Researcher: The target is a GGDEF domain-containing protein from Clostridium, and the binder is an 89-residue minibinder.

Target: MDNKLTSKEELIIKMEELISNNEGPFSIVVADIDDFKNLNNLYGNTIGDEVIKKLISILNNNLSSTDMVFRSGDEFNILLVKKGAERSFMELEEIRRYLSDNTFNLNENSDDNVYFTLSFGVASYPRDAKNVVELLEWLIVHYLGQKN

Starting design: MPPAFFYFFPRLPGVKNEEIQIKLRKEVDKMFDPVLEKFKEKLKEKGYDLDDDFELDDEILEEFMKDQQKVYEEAEELYEKYIEEHKNQ

Computed backbone of the complex, before any changes:
Amino acid sequence: MDNKLTSKEELIIKMEELISNNEGPFSIVVADIDDFKNLNNLYGNTIGDEVIKKLISILNNNLSSTDMVFRSGDEFNILLVKKGAERSFMELEEIRRYLSDNTFNLNENSDDNVYFTLSFGVASYPRDAKNVVELLEWLIVHYLGQKN
Amino acid sequence: MPPAFFYFFPRLPGVKNEEIQIKLRKEVDKMFDPVLEKFKEKLKEKGYDLDDDFELDDEILEEFMKDQQKVYEEAEELYEKYIEEHKNQ
């Protein structure tokens, strides 16, 4: 499985298992490529696909083998196992800063590099909620509500 | 007020120029840097290790949230200036 991705179902089942087995803490992250539609308009959909692949590679290289990544378009759900809110925030901030500070040569036919950035929100069990449904609702209310 | 463990600074609406977007992002990052460094220093002073599972002292968390809120308020002003300066691009 290249660039290790899971299904949403696998991610939810894992969270339920962690709670059931009293194996907290864990964190769930929603991360989005900022203004991905505009990026596709500027560079084309082929380059947009390369940006997605690049982000997946960066996530896999910087996360533990027990962490899980689910992708839906330009939005990512990331399960960080045995990682509380503070550690999870700092790990994602490190990735975000890396993206913010760099450009990437994803267009072999041009000297122009691609620049993209990431936004994210972290919710943690048991800090923010006591079950999976509540945890995901917490992210929806606080993260997605902020975007709109 | 955004929750403590979020990073959300949207792109400048209505501006297509990528150089302007990158410049704005770097200014926001410079505002955020001292908040992160202060937070890290507070964790070290209290003996917290980010590699260990720990529960954060409420006082440290509240200070971090207050500092982040100031960054969001300053960023709002910065966004308004950039929108006005570039609204006809």
């Amino acid at each position: 499985m290249d660039n290790k991705l899971t299904s949403k179902e696998e991610l939810i089942i894992k969270m339920e298992e962690l709670i059931s087995n009293n194996e907290g803490p864990f964190s769930i992250v929603v991360a989005d490529i900022d203004d991905f539609k505009n990026l596709n308009n500027l560079y084309g959909n082929t380059i947009g696909d390369e940006v997605i692949k690049k982000l997946i590679s960066i996530l896999n290289n910087n996360l533990s083998s027990t962490d899980m990544v689910f992708r839906s378009g330009d939005e990512f759900n990331i399960l960080l196992v045995k990682k509380g809110a503070e550690r999870s925030f700092m790990e994602l901030e490190e990735i975000r800063r890396y993206l913010s500070d760099n450009t990437f040569n994803l267009n072999e036919n041009s000297d122009d590099n691609v620049y993209f950035t990431l936004s994210f929100g972290v919710a943690s069990y048991p800090r923010d909620a006591k079950n999976v449904v509540e945890l995901l609702e917490w992210l929806i209310v606080h993260y997605l509500g902020q975007k709109n | 007020m955004p929750p403590a463990f979020f990073y959300f600074f949207p792109r400048l609406p209505g501006v297509k120029n990528e150089e302007i977007q990158i410049k704005l992002r770097k200014e926001v990052d410079k505002m955020f840097d001292p908040v992160l460094e202060k937070f890290k220093e507070k964790l070290k002073e209290k003996g917290y290790d980010l590699d260990d599972d720990f529960e954060l002292d409420d006082e440290i968390l509240e200070e971090f949230m207050k500092d982040q809120q100031k960054v969001y308020e300053e960023a709002e002003e910065l966004y308004e200036k950039y929108i006005e300066e570039h609204k006809n691009q």

How does it sit?

Modeller: All structures and outcomes here are computed, not measured. In the binder's opening loop, F5 and Y7 pair backbones with target strand residues V122 and F120. Along its first helix, R25 and D29 form salt bridges with target D34 and R96, while F32 and L36 cover target F89 and E93. A later loop lies against target E86.

Researcher: Call the best design so far the template, with residues belonging to the binder unless marked as the target's. What does F32P+F54L do?

Modeller: Predicted affinity decreases sharply, and the mutant cannot be placed reliably. Proline probably disrupts the first helix, though F54, which rests on target E86, may matter too.

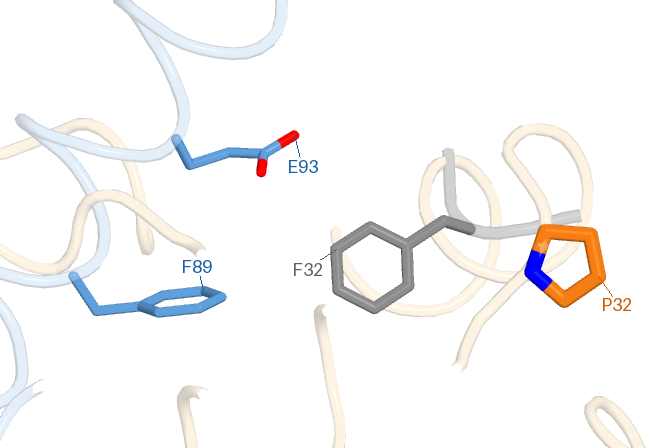
F32P overlaid on the template's pose near target F89 and E93, with the old side chain gray, the new orange and target residues blue. Only one of the repeated predictions is pictured each time, with dashes for its possible hydrogen bonds; the text follows the consensus of the predictions, so the two can differ.

Researcher: And K26R+L56A?

Modeller: The modelled interface improves, making this the template. K26 has no stable partner, whereas R26 reaches target D101 and the backbone of target S100, plausibly through arginine's broader hydrogen-bonding group. A56 stays against target E86 and adds a backbone hydrogen bond. Either swap could be responsible.

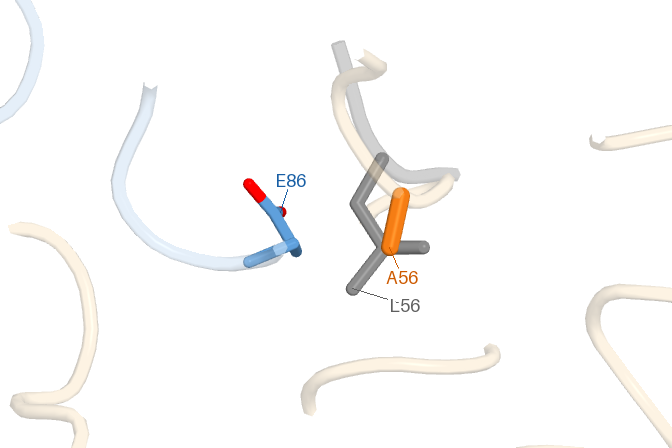
L56A beside target E86.

Researcher: What about P13L+R26K?

Modeller: It underperforms in silico. Loop residue L13 gains contact with target D34, but lysine gives up R26's bonds to target S100 and D101. That suggests arginine helps, without isolating it.

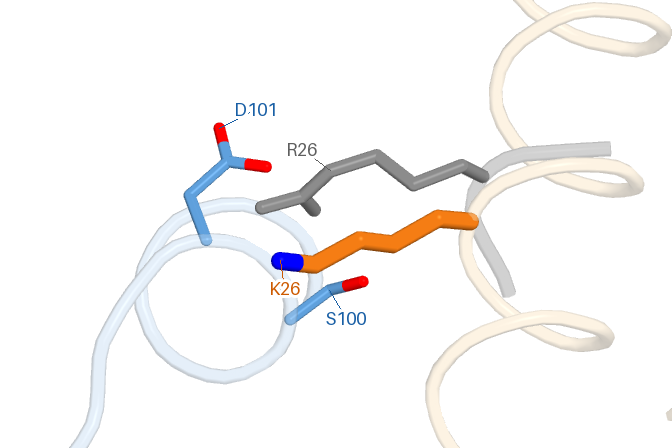
R26K with target S100 and D101.

Researcher: M1L+D29S?

Modeller: Predicted affinity decreases. Position 1 stays unengaged, while serine loses the salt bridge to target R96 and the hydrogen bond to target S100, the likelier cause.

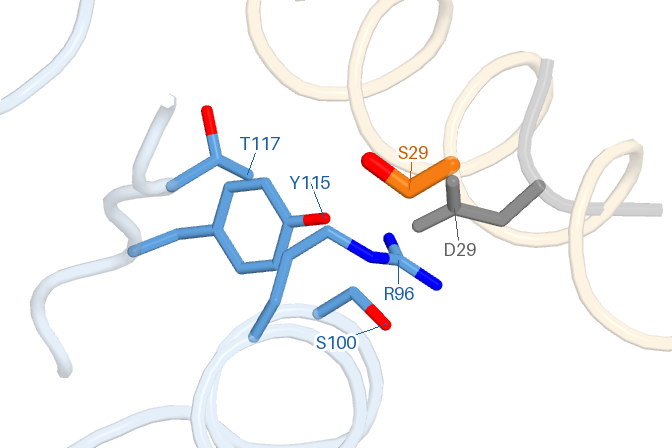
D29S overlaid near target R96 and S100.

Researcher: How does F8V+E55M fare?

Modeller: Predicted affinity is essentially unchanged, so the template stays. The binder shifts, and V8 trades the ring's contacts with target Y143, Q146 and K147 for target D34 and a backbone bond to target S119. M55 meets target P126. Gains and losses may cancel.

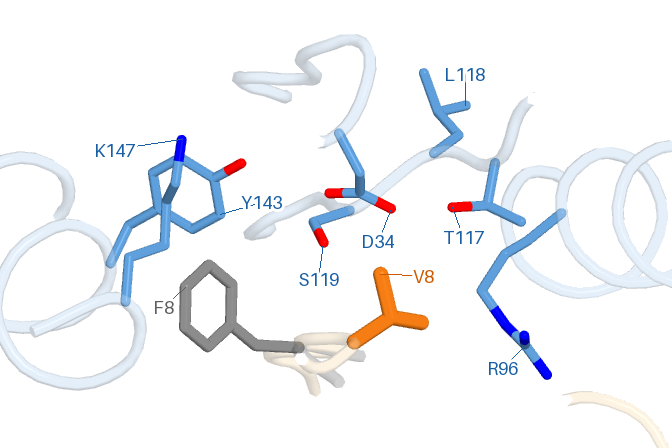
F8V with target D34, S119, Y143 and K147.

Researcher: K16L+L43Q?

Modeller: This is predicted to impair binding. Both positions are peripheral before and after, so their contacts explain little. Elsewhere, F6 loses target G121, L139 and H142.

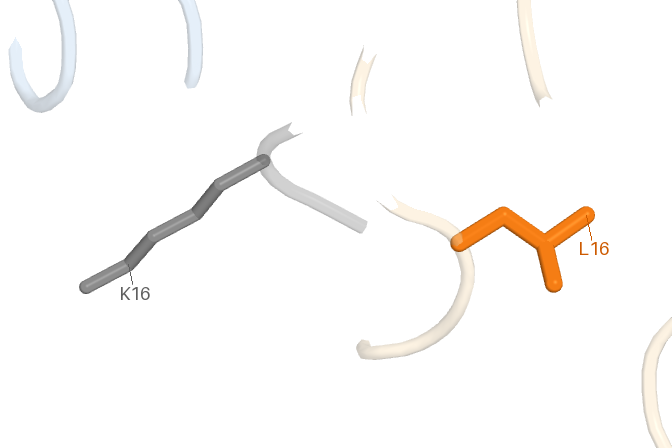
K16L overlaid, with no target residue near enough to draw.

Researcher: What happens with A4I+R25E?

Modeller: The modelled interface deteriorates badly. I4 only grazes the target strand, while reversing the charge at 25 removes the salt bridge to target D34. The binder shifts, and F5 loses its backbone pairing. Repulsion between the acids may contribute.

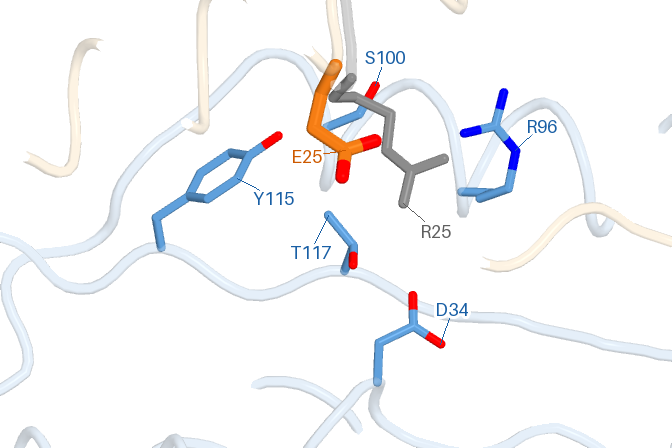
R25E with target D34, R96, Y115 and T117.

Researcher: And L36F+A56E?

Modeller: It is expected to reduce affinity greatly. F36 adds contact with target F89. E56 forms a salt bridge with target R127, but loses the backbone bond to target E86 and puts a negative charge beside that acid, a plausible cost.

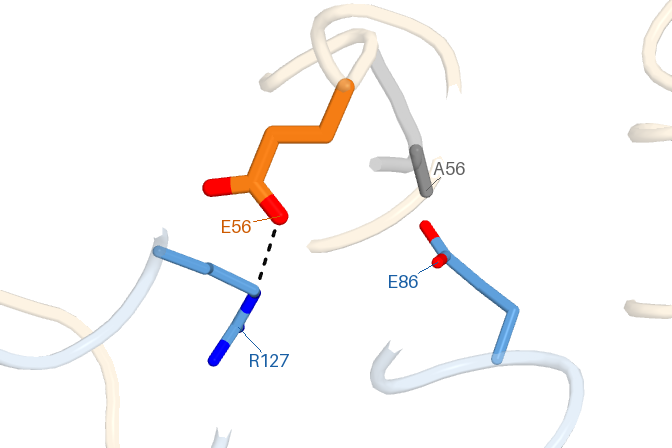
A56E overlaid near target E86 and R127.

Researcher: D29Y+D53V?

Modeller: Predicted affinity decreases steeply, and no dependable pose emerges. In the template, D29 pairs with target R96, and loop residue D53 hydrogen-bonds to the backbone of target G84. Neither replacement seems suited to those jobs.

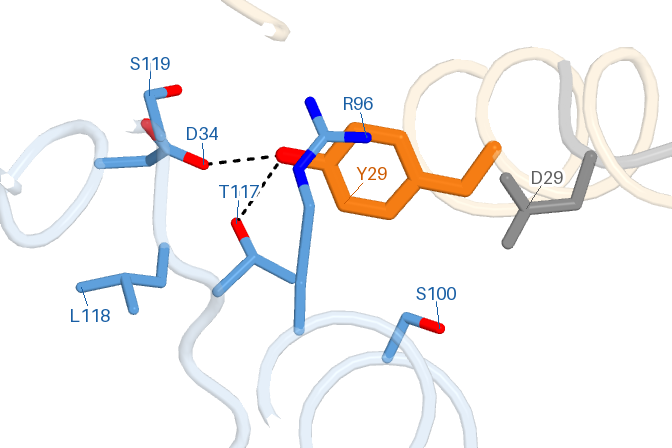
D29Y with target D34, R96 and S100.

Researcher: What about L12H+D53L?

Modeller: This mutant underperforms heavily in silico. Position 12 has no lasting contact either way. L53 rests on target K82 instead of K83, and its side chain cannot hydrogen-bond to target G84, suggesting this loop position needs a polar group.

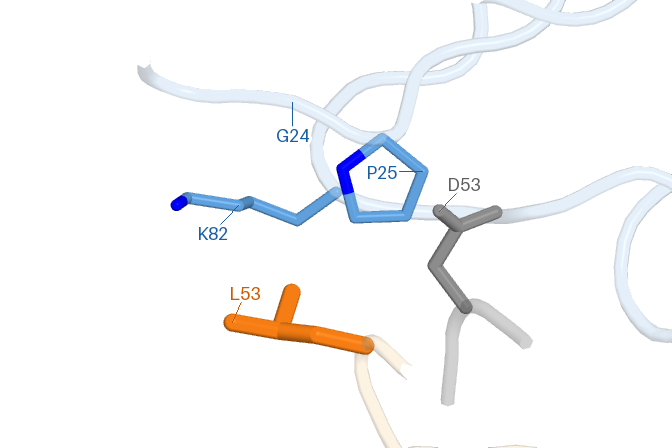
D53L overlaid near target G24, P25 and K82.

Researcher: F6V+L36Y?

Modeller: Predicted affinity increases, and this becomes the template. Where L36 touches only target E93, Y36 spreads across target F89, M90, E93, E94 and R97, hydrogen-bonding to E94 and the M90 backbone. A ring with a hydroxyl seems to suit this partly greasy, partly charged helix. V6 keeps only target Y143 from F6's broad contacts, so tyrosine looks the likelier contributor, though neither swap appears alone.

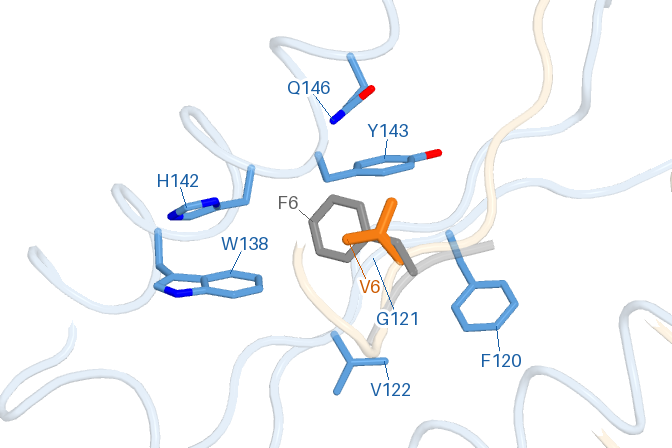
F6V with target W138, H142 and Y143.

Researcher: How about F5Y+E18Y?

Modeller: The modelled interface deteriorates. Y5 keeps its contacts and adds a hydrogen bond to target E86. In the first helix, Y18 trades a hydrogen bond to target N38 for wider packing. R11 loses its salt bridge to target D35, which may outweigh those gains.

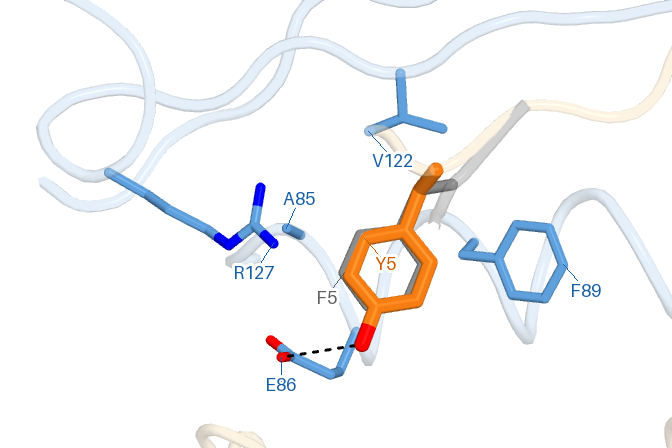
F5Y with target E86, F89, V122 and R127.

Researcher: F8H+K16S?

Modeller: It is expected to reduce affinity. H8 keeps target K147 but loses target S119 and Q146, while position 16 stays unengaged. The smaller, more polar ring may fit less well, and the salt bridges to target D34 and D35 also disappear.

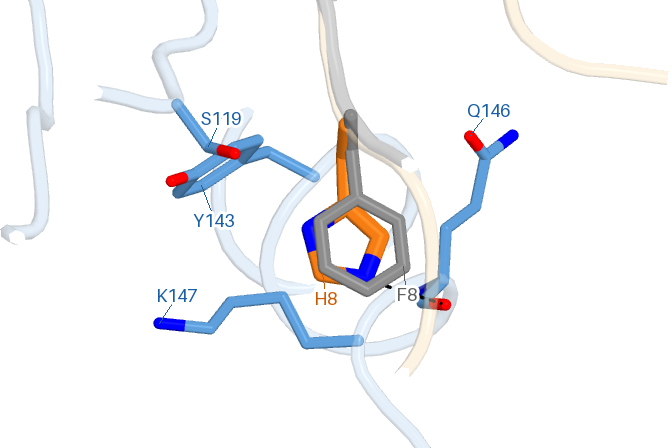
F8H with target S119, Q146 and K147.

Researcher: And D29F+D51N?

Modeller: Predicted affinity decreases. F29 lies against target D34, R96 and T117 but cannot make aspartate's polar bonds. N51 loses the loop's backbone bond to target R87. Either loss could matter.

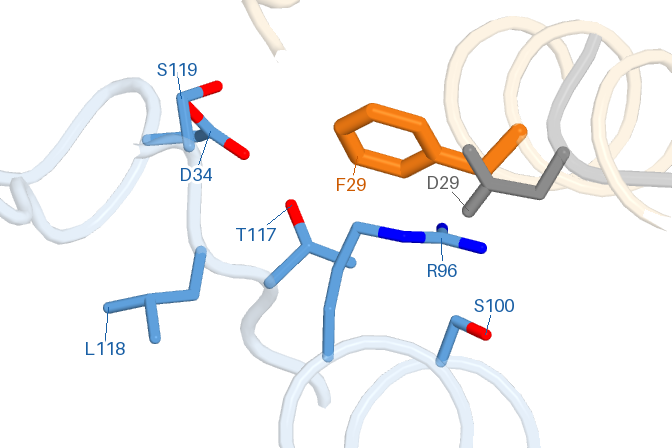
D29F with target D34, R96, S100 and T117.

Researcher: What does E18Y+L61R do?

Modeller: It underperforms in silico. The pose moves, with Y18 leaving target N38 and L42 for the area around target Y115. In the second helix, the formerly marginal position 61 now pairs with target D128 but sits beside target R127, perhaps at an electrostatic cost.

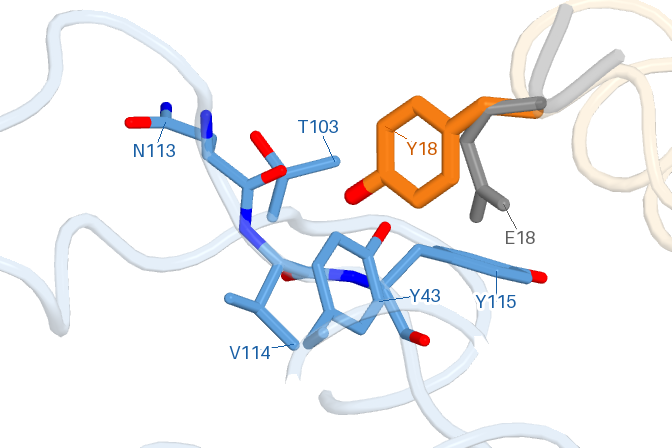
E18Y overlaid near target Y43, T103, V114 and Y115.

Researcher: M1G+E18Y?

Modeller: This is predicted to impair binding. Position 1 still has no stable contact, which points toward Y18. All three mutants carrying it lose both the hydrogen bond to target N38 and R11's contact with target D35, and the extra packing apparently fails to compensate.

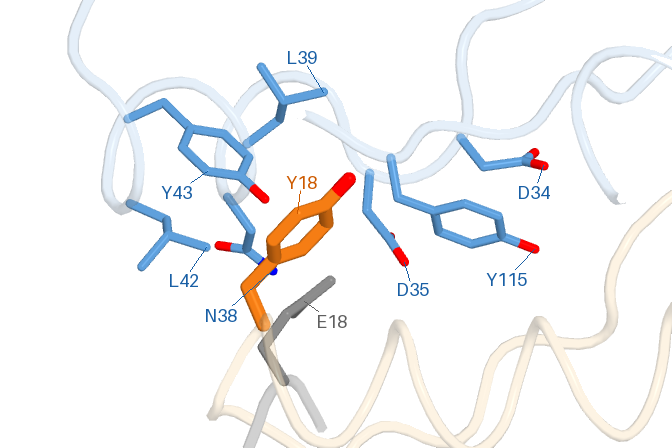
E18Y with target D35, N38, L39 and L42.

Researcher: And F9V+L43I?

Modeller: The modelled interface deteriorates markedly. Position 9 only brushes target S119 either way, and position 43 loses a faint touch on target M90. These contacts do not explain so large a drop.

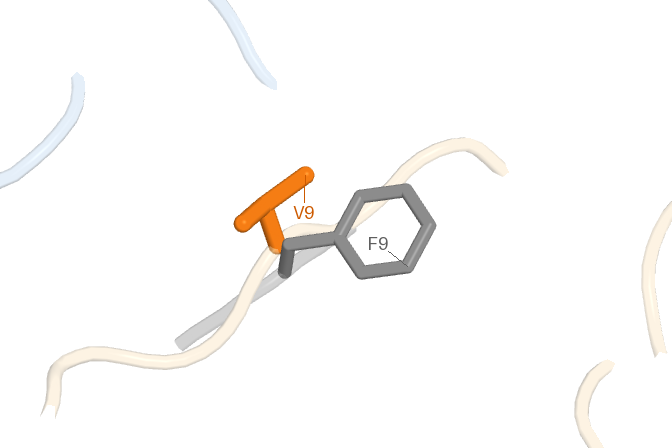
F9V, with no target residue near enough to draw.

Researcher: Which design comes out best overall?

Modeller: The template carrying F6V+K26R+L36Y+L56A, which far outperforms the start in silico and has a confidently predicted interface.

Final design: MPPAFVYFFPRLPGVKNEEIQIKLRREVDKMFDPVYEKFKEKLKEKGYDLDDDFEADDEILEEFMKDQQKVYEEAEELYEKYIEEHKNQ

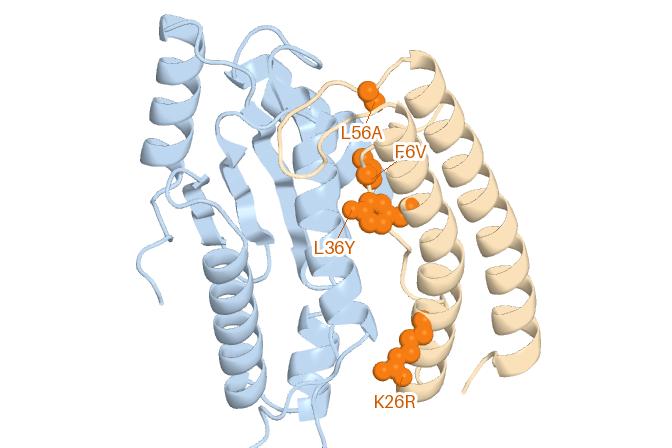
The final complex, with the target pale blue, the binder pale orange and side chains that differ from the start as orange spheres.

Researcher: So what does this target want from a binder?

Modeller: Because the swaps come in pairs, individual preferences are inferences. The predictions favor an opening loop that pairs with the target strand through F5 and Y7. A small hydrophobic residue suffices at 6, and phenylalanine or valine fares better than histidine at 8.

Along the first helix, they favor matched polar groups: glutamate at 18 for target N38, arginine at 25 for target D34, and aspartate at 29 for target R96 and S100. Arginine is also favored at 26, although in the final design it rests on target Y115 rather than pairing with target D101. Further along, F32 and Y36 supply rings for the target helix around F89 and E93, with tyrosine adding hydrogen bonding. In the later loop, aspartates at 51 and 53 and a small residue at 56 suit the target stretch from G84 to R87.

The predictions argue against proline within the first helix, acids at 25 or 56, and trading the polar bonds at 18, 29 or 53 for bulk, even when the larger side chain touches more of the target.